Client: The target is the YjbR protein from Algoriphagus: MATLELFRSICMILPRVEEVKHFEIISFRVKKRVFATIDPKQDKASLKFSLEDQTTFGLIDKSMIYPVPNKWGKEGWTTVELKKVNIDLLKELLSTAYQTVITSEQG

The starting minibinder is: MSDEQLKALLKAFRAIREVRRRRRETGKRVVVEPRIENVNLSPEEVEEVVKIAAEAAKGMKLEVLGFGGNTLILRFTWEPAQ

Computed backbone of the complex, before any changes:
Amino acid sequence: MATLELFRSICMILPRVEEVKHFEIISFRVKKRVFATIDPKQDKASLKFSLEDQTTFGLIDKSMIYPVPNKWGKEGWTTVELKKVNIDLLKELLSTAYQTVITSEQG
Amino acid sequence: MSDEQLKALLKAFRAIREVRRRRRETGKRVVVEPRIENVNLSPEEVEEVVKIAAEAAKGMKLEVLGFGGNTLILRFTWEPAQ
């Protein structure tokens, strides 16, 4: 899918990123920690942010960028609706999630 | 929100994240002045961007230093507590 290929290409440019596939879910990790996942069949991704960044990005469009609705959302996991996401926004989101994971200590 | 507004807003968000990073690293007063160039915004579009950026910038001061041509200049300031 064009959306998956774009998503993958943005992630794989970041240093030391690994792609892992588990059934239909594709995950991208750095230092063995996942910062983004994508379900290409649902046109949704989950990205790991600080709570501050989760709130900040949600201000753009709460229907497009919003916390995952369980305890993972309270830990910074954030749903991104890929059908309408602008490429510049997607790049910013993925770069930010990557930085969140690479700068965080072991959880 | 227009594509031009989004570009400006993302640059404002980067500045906000930079203030927060420097605050954590130094604990001292932080000033970041993003110069958002090559954006074509009406005054009304600028006002909307600034409103959202101000909401995102809770805990720090936001000032608009300049708006004209294709450039928007902001200042984000964090002050340590006494």

Consultant: All structures and binding changes here are computed by a model, not measured.

Client: Does F13->I/R17->W reduce the binder's affinity for the target?

Consultant: Yes, predicted affinity falls sharply. In the binder's first helix, F13 lies against target T56, F57 and I60, while R17 touches D53 and T96 and forms a salt bridge with E92. The mutant has no reliable docked structure. Losing an aromatic ring and losing a positive charge could both matter, but their effects cannot be separated here.

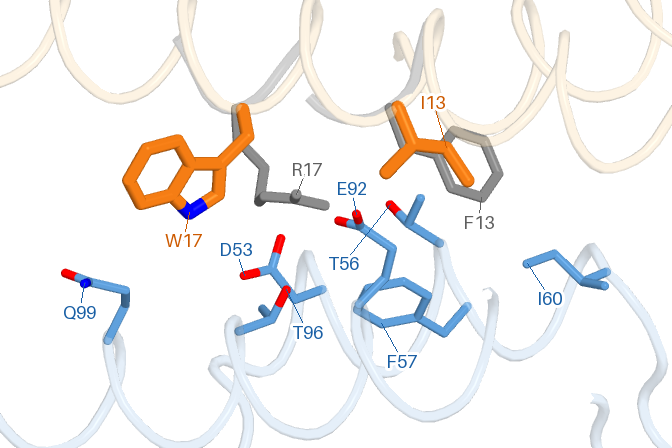
F13->I/R17->W near target D53, T56, F57, I60, E92 and T96, with old side chains gray, new ones orange and target residues blue. Dashes in these pictures mark polar contacts in a single prediction; some don't hold up in repeat predictions, and the text doesn't count them.

Client: Summarise the binding consequence of R17->E alone.

Consultant: Greatly reduced binding is predicted, again without a dependable pose. The replacement puts a negative charge where arginine meets target D53 and E92, probably turning attraction into repulsion.

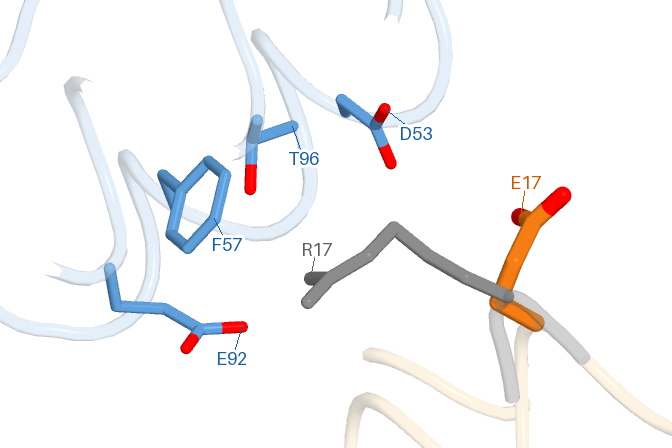
R17->E beside target D53, F57, E92 and T96.

Client: Does E47->A/N70->G weaken or strengthen binding?

Consultant: It strengthens predicted binding, and this mutant becomes the reference. Binder position 47 is in the second helix and 70 is in a loop. Neither touches the target consistently, before or after, so contacts do not explain the gain, and neither replacement can take the credit alone.

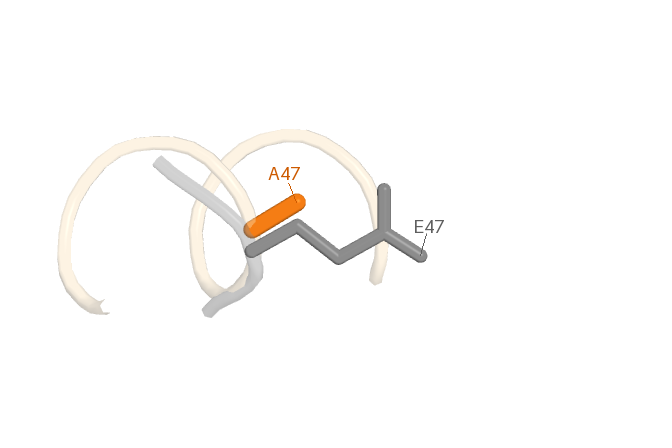
E47->A, with no target residue close enough to draw.

Client: Does L10->N make the binder stickier?

Consultant: No, it is expected to be much less sticky. L10, in the binder's first helix, rests on target L89 and E92, whereas asparagine reaches only E92. Binder L6 also loses its packing on target I60, and binder R14 its packing on E92. A polar amide seems a poor substitute for leucine against nonpolar L89.

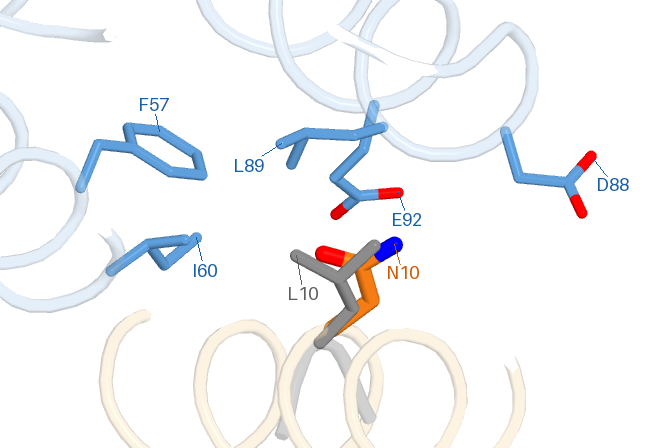
L10->N near target F57, I60, L89 and E92.

Client: Would I73->T be preferred over the reference?

Consultant: Yes, it is predicted to bind better, and the replacement is kept. Position 73, on the binder's fourth strand, makes no lasting target contact as either residue. Threonine keeps isoleucine's strand-friendly branching while adding polarity, but the contacts leave the improvement unexplained.

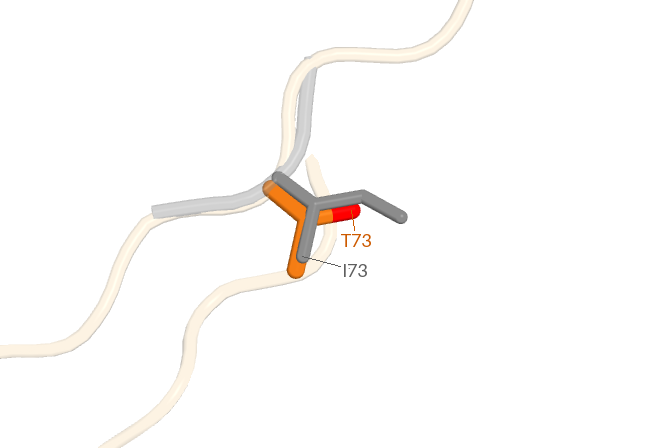
I73->T, with no target residue within drawing range.

Client: Does G68->K reduce affinity?

Consultant: No, it raises computed affinity and joins the reference. Neither glycine nor lysine at this site on the binder's third strand steadily contacts the target. Lysine generally suits a strand better and adds positive charge, so an indirect benefit is possible, though speculative.

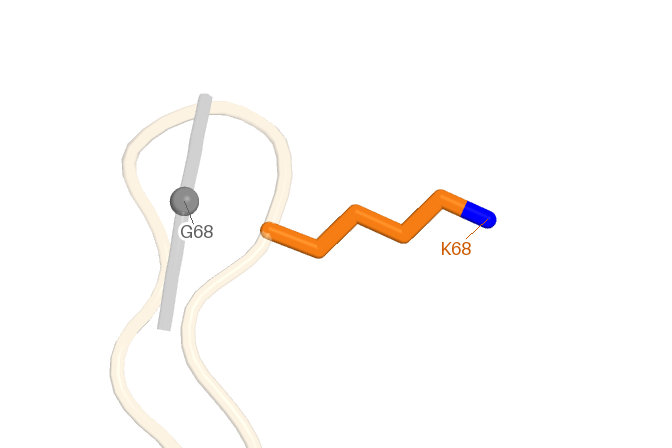
G68->K, with no target residue near enough to show.

Client: How would you summarise the effect of R17->H?

Consultant: Much weaker binding, by prediction. Histidine hydrogen-bonds to target D53, but gives up arginine's packing on D53 and T96 and its salt bridge to E92. Binder R20 gains a salt bridge to D53, which does not make up the loss. Histidine is shorter and mostly neutral, so it probably lacks the reach and charge this site favors.

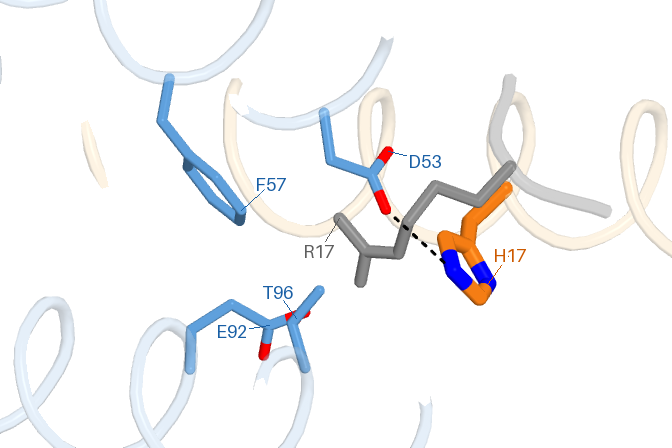
R17->H beside target D53, F57, E92 and T96.

Client: Does L10->H/E55->L weaken or strengthen binding?

Consultant: It greatly weakens modelled binding. Binder L10 normally meets target L89 and E92, and E55, in the binder's second helix, leans on target L59. No trustworthy pose emerges for the mutant. A polar ring at position 10 is a plausible cause, given the asparagine result, but the contribution of E55->L is unknown.

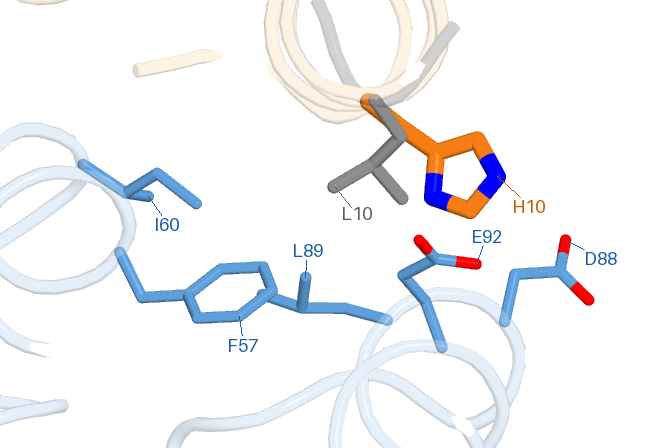
L10->H near target F57, I60, L89 and E92.

Client: Is the binder stickier with I52->Y?

Consultant: No, it is predicted to be less sticky. In the reference, I52 of the binder's second helix only grazes target L59, while tyrosine settles against it. Binder D3 also gains a hydrogen bond to target N86, and binder L6 reaches target L89. These added contacts do not explain the decline, and they show that touching more need not improve a design.

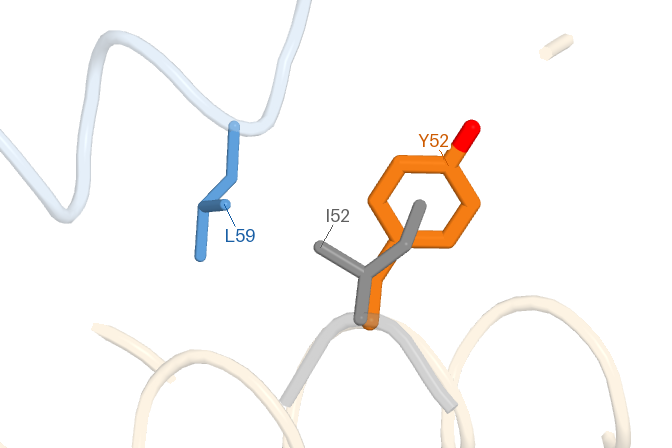
I52->Y beside target L59.

Client: Would you choose R20->P over the reference?

Consultant: No, the reference is expected to bind far better. Binder R20 packs against and salt-bridges target E52 and hydrogen-bonds to T56, and proline keeps none of this. Although binder L6 gains contact with L89, R17 stops packing on D53 and T96, and binder R23 loses its salt bridge to E52. Proline probably distorts the first helix as well as removing a useful charge.

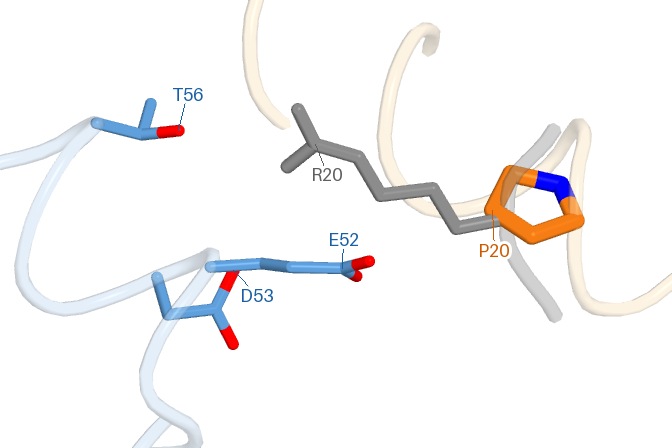
R20->P near target E52, D53 and T56.

Client: Does L6->W lower affinity?

Consultant: Yes, by a large predicted margin. L6, early in the binder's first helix, contacts target I60. Tryptophan contacts both I60 and L89, but binder E55 comes away from target L59. The bulky ring may shift how the binder sits.

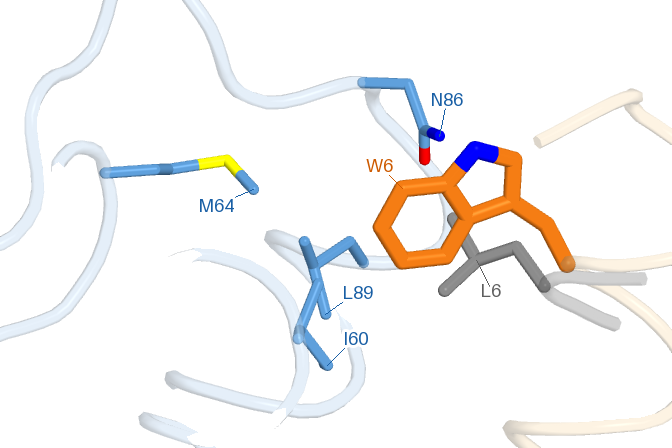
L6->W among target I60, M64, N86 and L89.

Client: Sum up what R14->E/A56->F does to binding.

Consultant: It reduces computed binding severely. R14, in the binder's first helix, packs against and salt-bridges target E92, while A56, in the second, just brushes target T56 and L59. The mutant cannot be placed with confidence. Glutamate could repel E92 and phenylalanine could crowd the interface, and either or both may be responsible.

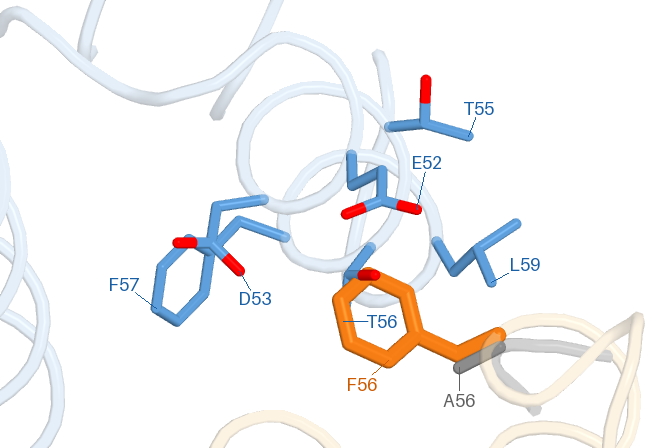
A56->F laid onto the earlier design's pose, near target E52, T56, F57 and L59.

Client: Is binding weaker or stronger with L10->Y?

Consultant: Far weaker in the model. Tyrosine keeps leucine's contacts with target L89 and E92, adds D88 and hydrogen-bonds to the backbone of L89, so lost contacts are not the explanation. Taken with asparagine and histidine, this suggests the site favors leucine's shape and wholly nonpolar character.

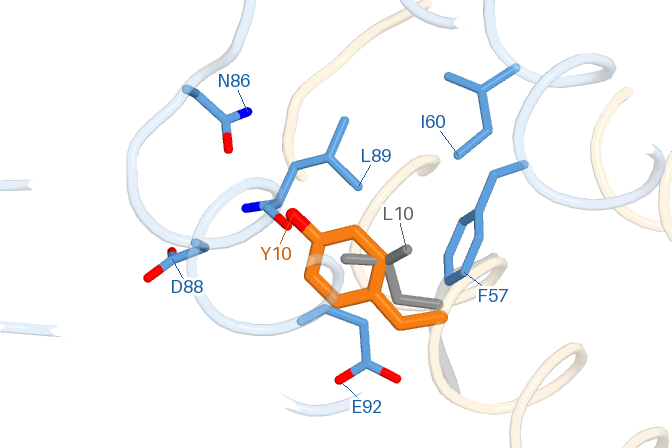
L10->Y near target F57, I60, D88, L89 and E92.

Client: Does R17->A make the binder stickier?

Consultant: No, predicted stickiness drops steeply. Alanine holds none of arginine's contacts with target D53, T96 or E92. Since it adds neither bulk nor negative charge, simply losing arginine appears enough to do the damage, which fits every replacement tried here.

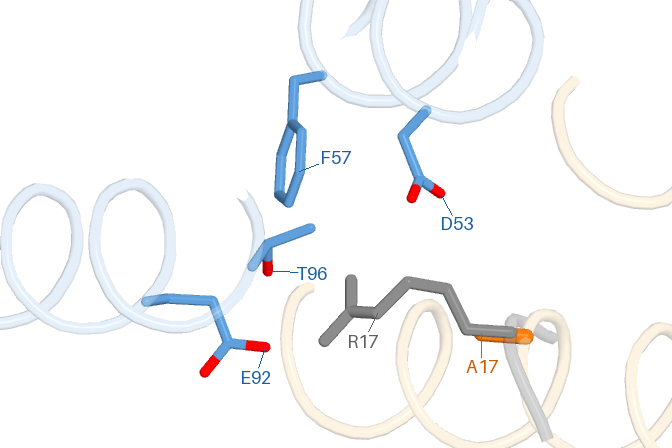
R17->A near target D53, F57, E92 and T96.

Client: Is R14->L preferable to the reference?

Consultant: No, the predictions strongly favor the reference. Leucine hardly reaches target E92 and cannot form arginine's salt bridge. Binder R17 trades its packing on target D53 for a salt bridge, and binder L6 picks up L89, without rescuing the mutant. Position 14 therefore seems to need its positive charge, even with A56 unchanged.

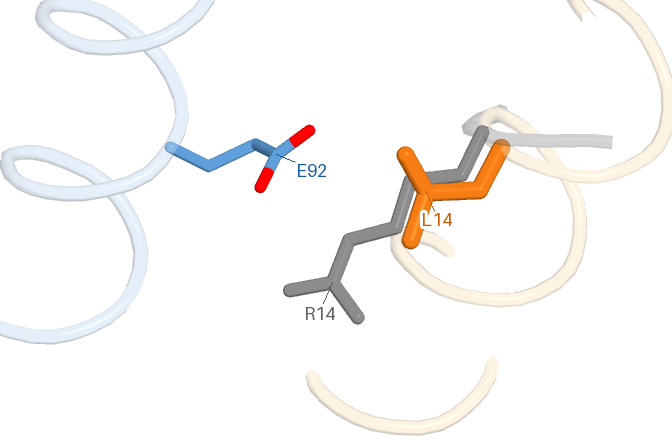
R14->L beside target E92.

Client: Does L9->Y reduce affinity?

Consultant: Yes, expected affinity falls. L9, in the binder's first helix, lightly touches target I60, whereas tyrosine makes no stable contact. Binder L6 moves from I60 to L89, and binder M1 meets I60 instead. The larger ring may unsettle the packing at this end of the helix.

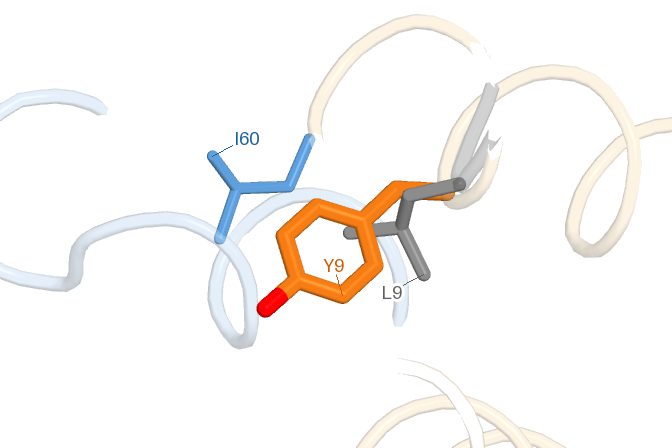
L9->Y near target I60.

Client: Which design is best overall?

Consultant: The one carrying E47->A/G68->K/N70->G/I73->T, which is predicted to bind far better than the start: MSDEQLKALLKAFRAIREVRRRRRETGKRVVVEPRIENVNLSPEEVAEVVKIAAEAAKGMKLEVLGFKGGTLTLRFTWEPAQ

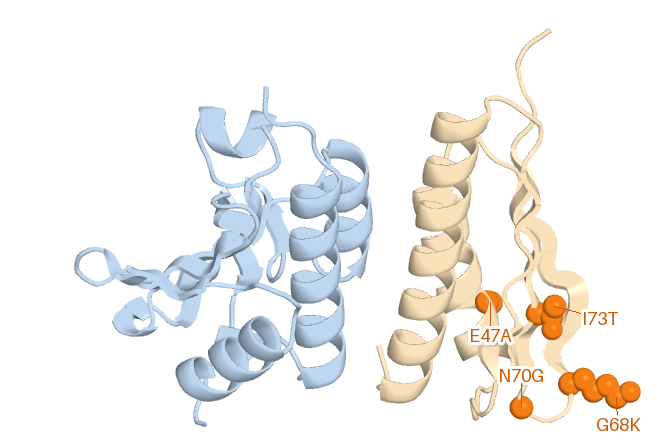
The final complex, with the target pale blue, the binder pale orange and side chains that differ from the start as orange spheres.

Client: What does this target want from a binder?

Consultant: The predictions favor a helix with a nonpolar stretch leading into a positively charged one. In the confidently modelled final complex, binder L6 covers target I60, L10 meets L89 and E92, and F13 lies across T56, F57 and I60. Leucine is preferred to the alternatives tried at 6 and 10, while F13 is never changed alone.

The target's acidic residues appear to want long, positive side chains. Binder R14 and R17 pair with E92, and R17 also rests on D53 and T96. R20 and R23 pair with E52, and R20 hydrogen-bonds to T56. From the binder's second helix, E55 adds packing on target L59.

The predictions disfavor removing the arginines at 14, 17 or 20, putting proline in the binding helix, placing polar groups at 10, and installing bulky aromatics at 6, 9, 10 or 52, even when they add contacts. Every gain here comes from positions without steady target contact, so the favored approach is to preserve the binding face and vary the scaffold around it.